The starting design is a nanobody modelled against the large ribosomal subunit protein uL30 of Methanoculleus marisnigri. Every structure and binding outcome here is computed, not measured.

Target: MYAVVQVRGVVKTNHEIKDTLKMLRLHHVNHCVLVPDTPAYLGMIRKVKDFVAYGEVDKDTLATLLRTRGRLTGDEKLTDEYVRAHTPYADIDEFAAALCDGEMSFRDLVEIKPVLRLHPPRKGYKTIKRTFQQGGALGYYGPQINDLLYKMR

Starting design: QVQLQESGGGLVQAGGSLRLSCAASERTEGVAAYGWFRQAPGREREFLAQIKTSNDAAYYAESVKDRTTISRDNAKNTVYLEMNNLNADDTGIYFCAAFELRGRSRPGKNTYWGQGTQVTVSS

Predicted starting complex, target first:
């Protein structure tokens, strides 16, 4: 499962980029979505690679983000109690593992907001003019996306 | 979709016990867990217990775990709730719930509810 974080705003970009970010439900810098690692979603991520950071999220990082940033409709916090009441899982840790393993998706729960509104990263982003491989903030991070996500918890 | 029917409610004396049943039918193969909840008048619905269909692992709300048991009979597709040492705060409507993984019938719909059964605890 990929986490996809919007790093750049979309002012003065072509309609294809704007439409693709809208389809991913990314409307603001520091917003994060979770997507399956399918060819379709990877194609969408590639179209917007100059605006996002993405990589393979692990269960421990996801659990941390869900505890700190997880929201329900009506802006209530996601809790272990909600998880027990609406899923077959006992707590947020078990729920995060199930999401990472593809046993469940945010799309399977109507009351969970599908977008995580993250805090700006501690110490800021690296340059938004270069990819991660080039020492910047954009594109594919691999598993190192978890380090960025932790700074944004 | 899975259909749930609760039974076994009614009037119970304080200090007594209840045993509720939830009969499940229709597409029960997709159910990953069953749960029991209750709702007092004017209050939000409260989680009591959950049982996983894969291994019968049970989970309980902290407030009731010392006096509550959830169990199931696979052959009858029936889920049970036993609760002992009842008091007035246990009065309410008790609901059975079924939880599906990935909303097999419809995206975004994973939880199905019974109509509920009234439990009233008198002194």
């Amino acid at each position: 499962m990929y986490a996809v974080v919007q790093v750049r705003g979309v002012v003065k970009t072509n309609h294809e980029i704007k439409d693709t970010l809208k389809m991913l439900r990314l409307h603001h810098v520091n917003h994060c979505v979770l997507v399956p690692d399918t060819p379709a979603y990877l194609g969408m991520i590639r179209k917007v690679k100059d605006f996002v950071a993405y990589g393979e999220v692990d269960k421990d990082t996801l659990a941390t983000l869900l505890r700190t940033r997880g929201r329900l409709t009506g802006d209530e916090k996601l809790t272990d109690e909600y998880v027990r009441a609406h899923t077959p899982y006992a707590d947020i840790d078990e729920f995060a593992a199930a999401l990472c393993d593809g046993e469940m998706s945010f799309r399977d729960l109507v009351e969970i907001k599908p977008v995580l509104r993250l805090h700006p990263p501690r110490k800021g982003y690296k340059t938004i003019k270069r990819t991660f491989q080039q020492g910047g903030a954009l594109g594919y991070y691999g598993p190192q996306i978890n380090d960025l996500l932790y700074k944004m918890r | 979709q899975v259909q749930l029917q609760e039974s076994g409610g009614g009037l119970v004396q304080a200090g007594g016990s209840l045993r509720l049943s939830c009969a499940a039918s229709e597409r029960t193969e997709g159910v990953a867990a069953y749960g029991w909840f209750r709702q007092a008048p004017g209050r939000e619905r409260e989680f009591l217990a959950q049982i996983k269909t894969s291994n019968d692992a049970a989970y309980y709300a902290e407030s009731v775990k010392d006096r509550t048991t959830i169990s199931r009979d696979n052959a009858k597709n029936t889920v049970y709730l036993e609760m002992n040492n009842l008091n007035a705060d246990d009065t309410g409507i008790y609901f059975c719930a079924a939880f599906e993984l990935r909303g097999r019938s419809r995206p975004g719909k994973n939880t199905y509810w019974g109509q509920g059964t009234q439990v009233t605890v008198s002194s």

Residues are numbered sequentially along each chain, not by an antibody scheme. The binder's three CDR loops gather around Pro88, in a target loop, while framework residues Phe37 and Phe47 rest on the preceding helix at the target's Ala85 and Arg84. The design is the first running best.

## Trial 1

Problem: The binder's Ala32 and Ala33 sit against target Pro88, and its Lys52 forms a salt bridge with Glu94. Is the A32F, A33Y, K52Y variant predicted to be a poorer binder than the running best?

Solution: Yes, a poorer one, with no reliable pose. The rings may crowd Pro88, and tyrosine lacks lysine's charge, but the effects cannot be separated.

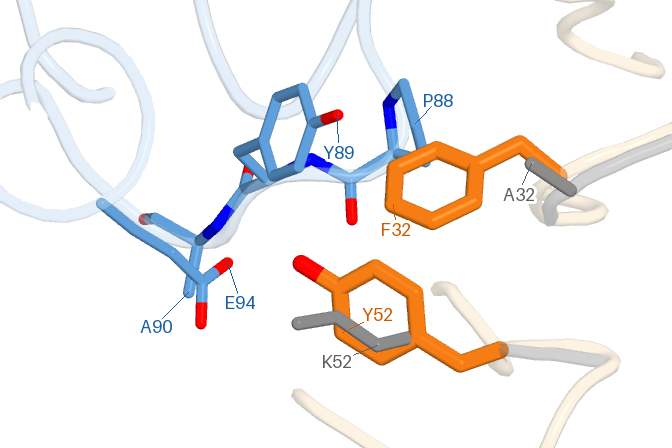
A32F and K52Y laid onto the earlier pose by target Pro88, Tyr89, Ala90 and Glu94, with old side chains gray, new ones orange and target residues blue. Dashes in these pictures mark polar contacts in a single prediction; the description keeps to bonds found in a majority of the models.

## Trial 2

Problem: The binder's Phe99 lies along target Ala85 through Pro88, and its Arg102 grazes Gly102, Glu103 and Asp108. How does the F99L, R102F variant compare with the running best?

Solution: It is predicted to bind more weakly, and its placement is uncertain. Losing either the broad ring or the positive charge near acidic residues could be responsible.

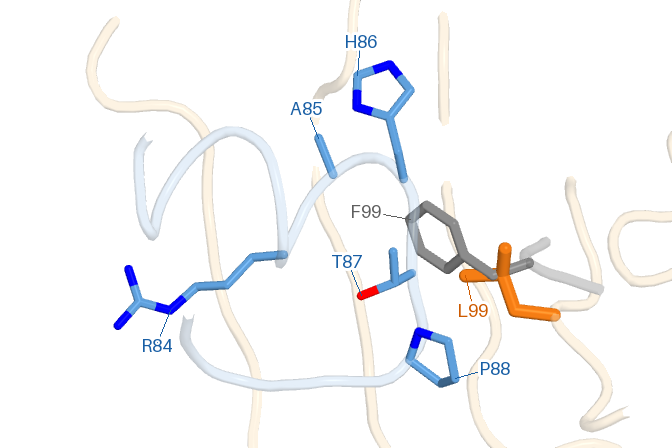
F99L beside target Arg84 through Pro88.

## Trial 3

Problem: The binder's Ala33, in CDR1, touches target Pro88. Is A33V alone predicted to strengthen binding?

Solution: No, it appears to weaken it, and no dependable pose emerges. Valine adds just two methyl groups, suggesting little spare room here.

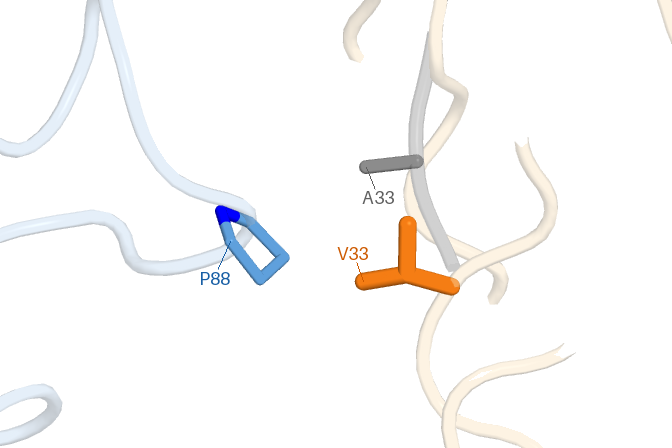
A33V next to target Pro88.

## Trial 4

Problem: The binder's Gln50 hydrogen-bonds to the backbone of target Arg84 and Thr87 and contacts Pro88. Is the Q50Y variant expected to be worse at binding than the running best?

Solution: Yes, it is predicted to be worse and is not placed with confidence. A bulky, rigid ring probably cannot reproduce the amide's hydrogen bonds.

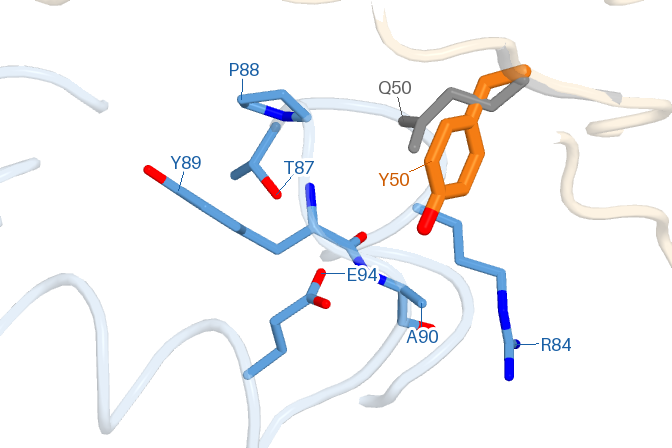
Q50Y laid onto the earlier pose, near target Arg84, Thr87, Pro88 and Glu94.

## Trial 5

Problem: The binder's Phe99 covers target Ala85 through Pro88, while its Pro107 has no lasting contact. Would F99E with P107S likely compromise the binder's hold?

Solution: Yes, the predicted hold weakens and the pose is unresolved. Burying a charge where a ring fits is probably costly, though a more flexible CDR3 may also matter.

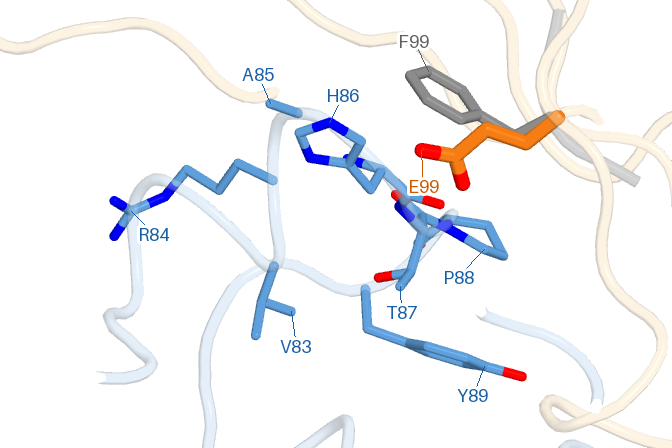
F99E laid onto the earlier pose, along target Val83 through Tyr89.

## Trial 6

Problem: F99M replaces the same binder ring, and G108S replaces a glycine that brushes target Asp108 and Val110. Is this variant predicted to be a poorer binder?

Solution: Yes, poorer, with no trustworthy placement. Methionine is hydrophobic but lacks a flat face, and serine may restrict a bend that glycine allows; either could count.

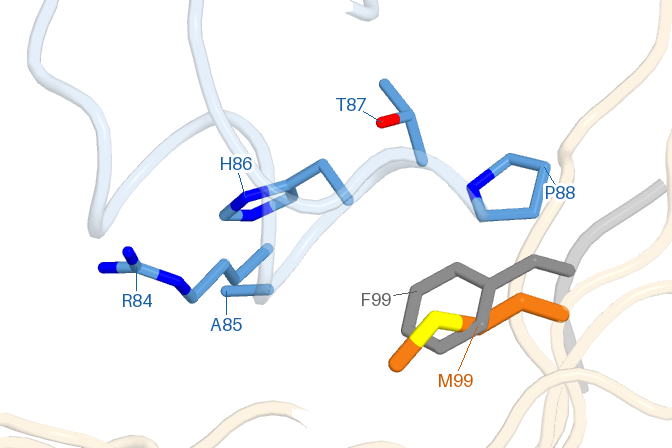
F99M beside target Arg84 through Pro88.

## Trial 7

Problem: The binder's Tyr59 rests on target Ala90, Phe99 on Ala85 through Pro88, and Leu101 on Pro88 and Tyr89. How does the Y59A, F99Y, L101H variant compare with the running best?

Solution: It is expected to bind more weakly, and its position is unclear. Polar groups at 99 and 101 may suit this nonpolar patch poorly, but no change is tested alone here.

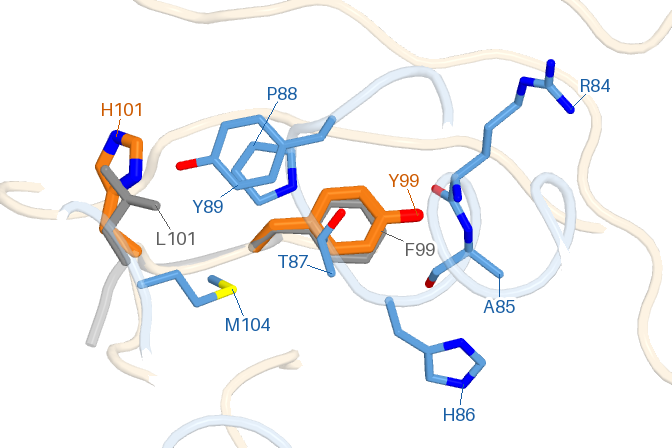
F99Y and L101H laid onto the earlier pose, near target Arg84 through Tyr89 and Met104.

## Trial 8

Problem: The binder's Gln50 bonds to the target backbone, Leu101 meets Pro88 and Tyr89, and Asn110 leans on Asp108. Is the Q50L, L101V, N110G variant predicted to bind more strongly?

Solution: No, it appears to bind more weakly and finds no convincing pose. Leucine's side chain cannot hydrogen-bond, and the other changes shorten contacting residues, so each could contribute.

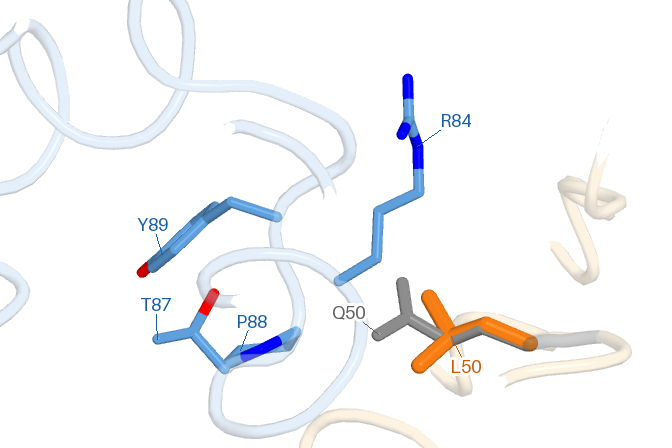
Q50L laid onto the earlier pose, by target Arg84, Thr87, Pro88 and Tyr89.

## Trial 9

Problem: The binder's Tyr59 contacts target Ala90, and its Leu101 contacts Pro88 and Tyr89. Is the Y59L, L101A variant expected to be worse at binding?

Solution: Yes, it is predicted to be worse, with its placement in doubt. Alanine may be too short to reach the target loop from 101, though Y59L could share the blame.

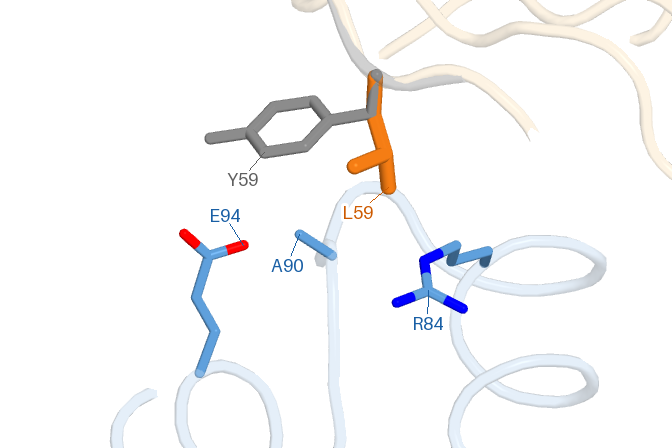
Y59L laid onto the earlier pose, near target Arg84, Ala90 and Glu94.

## Trial 10

Problem: The binder's Gln50 and Leu101 both touch target Pro88, while its Pro107 makes no steady contact. Would Q50V, L101V and P107D together likely compromise the hold?

Solution: Yes, a weaker hold is predicted, without a settled pose. As with the other replacements for Gln50, losing the amide's bonds to Arg84 and Thr87 is a plausible cause, although the accompanying changes cloud this.

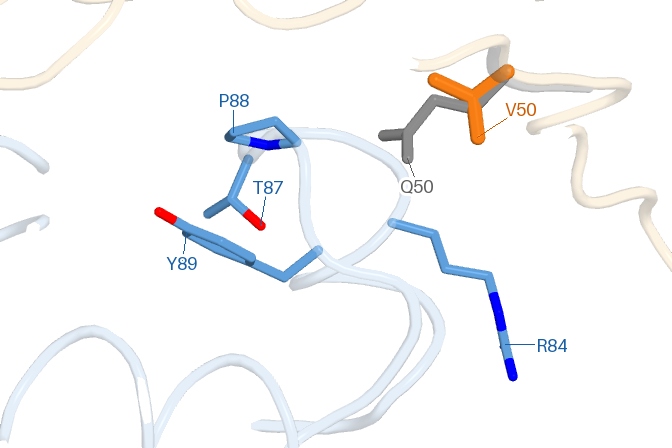
Q50V laid onto the earlier pose, by target Arg84, Thr87, Pro88 and Tyr89.

## Trial 11

Problem: The binder's Ala32 nestles against target Pro88. Is the A32G variant predicted to be a poorer binder?

Solution: Yes, poorer, and it cannot be placed reliably. Removing the methyl group probably costs packing against the proline and may loosen CDR1.

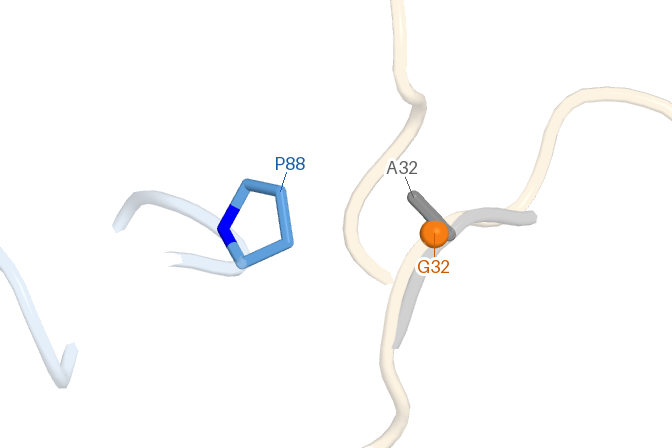
A32G next to target Pro88.

## Trial 12

Problem: The binder's Tyr59, in CDR2, lies on target Ala90. How does Y59A alone compare with the running best?

Solution: It is predicted to bind more tightly and becomes the running best. Ala59 only skims Ala90, so new contacts do not explain the gain; removing the ring may let neighboring residues settle. This also points to F99Y, L101H or both as the trouble in trial 7.

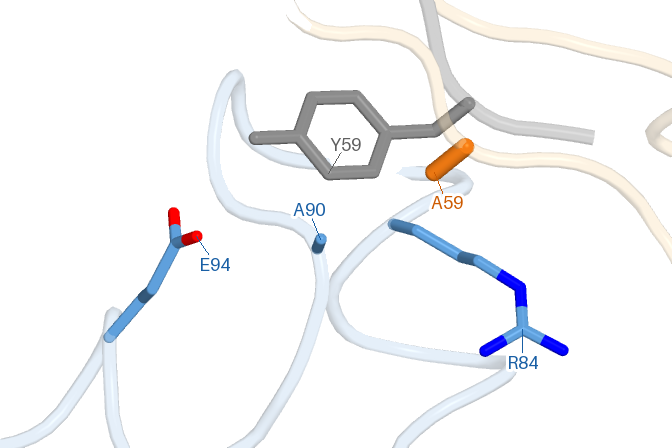
Y59A near target Arg84, Ala90 and Glu94.

## Trial 13

Problem: In the running best, now carrying Y59A, Lys52 pairs with target Glu94 and Ser54 has no steady partner. Is the K52R, S54R variant predicted to bind more strongly?

Solution: No, it appears to bind far more weakly, with no credible pose. Arginine keeps the charge at 52, so the known contacts offer no clear explanation.

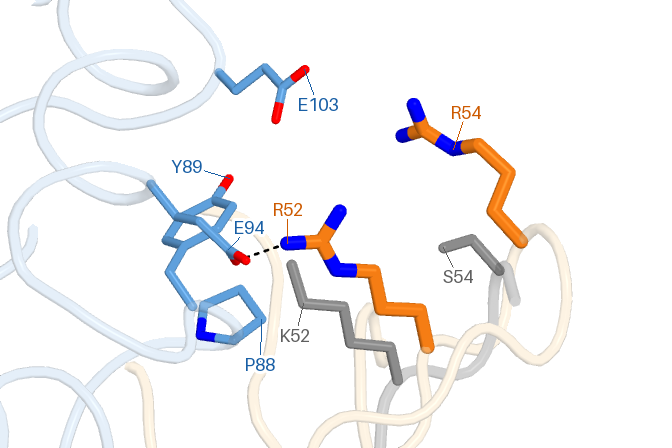
K52R and S54R, with target Pro88, Tyr89, Glu94 and Glu103.

## Trial 14

Problem: K52R and S54R now come with K109V. In the running best, Lys52 bridges to target Glu94, while Ser54 and Lys109 lack steady contacts. Is this variant expected to be worse at binding?

Solution: No, it is predicted to be better, and all three changes are carried forward. The pose shifts. Arg52 keeps the Glu94 bridge and hydrogen-bonds to the backbone of Pro88, while Arg54 stays free. In CDR3, Val109 settles on target Met104, Pro107 meets Gly102 and Met104, and Arg104 bonds to the backbone of Asp101.

Only K109V separates this from trial 13, so it makes the difference when both arginines are present. Valine probably suits the nonpolar methionine better than lysine does, helping CDR3 lie against the target.

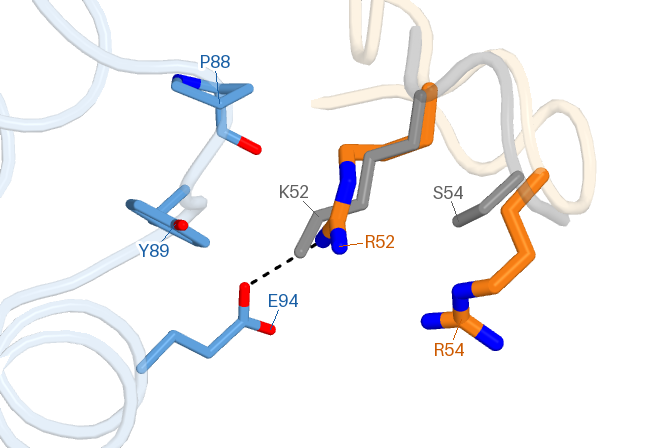
K52R and S54R, with target Pro88, Tyr89 and Glu94.

## Trial 15

Problem: The binder's Ser105 and Arg106, in CDR3, make no lasting target contact. Would S105D with R106N likely compromise the hold?

Solution: Unlikely; the hold is predicted to tighten, and both changes are kept. Neither new residue engages the target, though the binder's Ala59 now touches Arg84. The effect is presumably indirect, perhaps through loop shape or reduced positive charge.

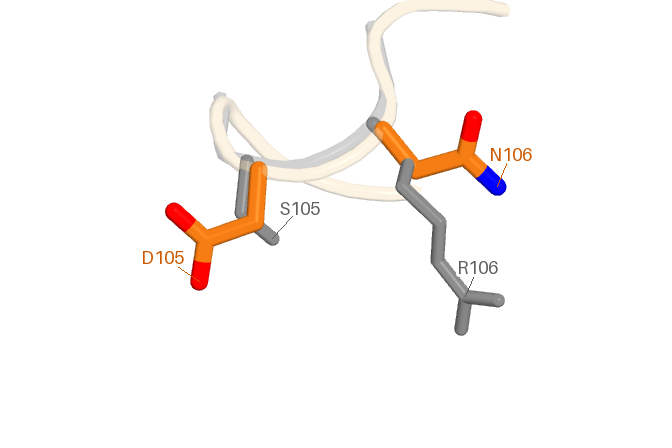
S105D and R106N, with no target residue close enough to draw.

## What this target wants

The overall best carries K52R, S54R, Y59A, S105D, R106N and K109V. It has a confidently modelled interface and is predicted to bind far better than the start.

Final design: QVQLQESGGGLVQAGGSLRLSCAASERTEGVAAYGWFRQAPGREREFLAQIRTRNDAAAYAESVKDRTTISRDNAKNTVYLEMNNLNADDTGIYFCAAFELRGRDNPGVNTYWGQGTQVTVSS

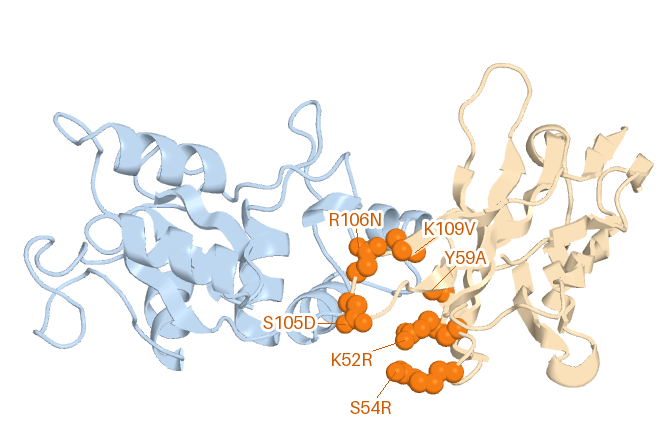
The final complex, with the target pale blue, the binder pale orange and changed side chains as orange spheres.

The predictions favor preserving the fit around target Arg84 through Pro88. On the binder, that means alanines at 32 and 33, the Gln50 amide for backbone hydrogen bonds, and nonpolar packing from Phe37, Phe47, Phe99 and Leu101. The evidence is clearest at 32, 33 and 50, since 99 and 101 change only in combinations and 37 and 47 are untested.

Around that core, the models favor a small residue at 59, a positive one at 52 facing target Glu94, and a hydrophobic one at 109 against Met104. CDR3 also grips through Pro107 on target Gly102 and Met104, an Arg102 salt bridge to Asp108, and hydrogen bonds from Arg104 and Gly108 to the backbone of Asp101 and Glu103, respectively.

The predictions argue against resizing the alanines beside Pro88, replacing Gln50 or the Phe99 and Leu101 side chains, and introducing the arginine pair at 52 and 54 while Lys109 remains.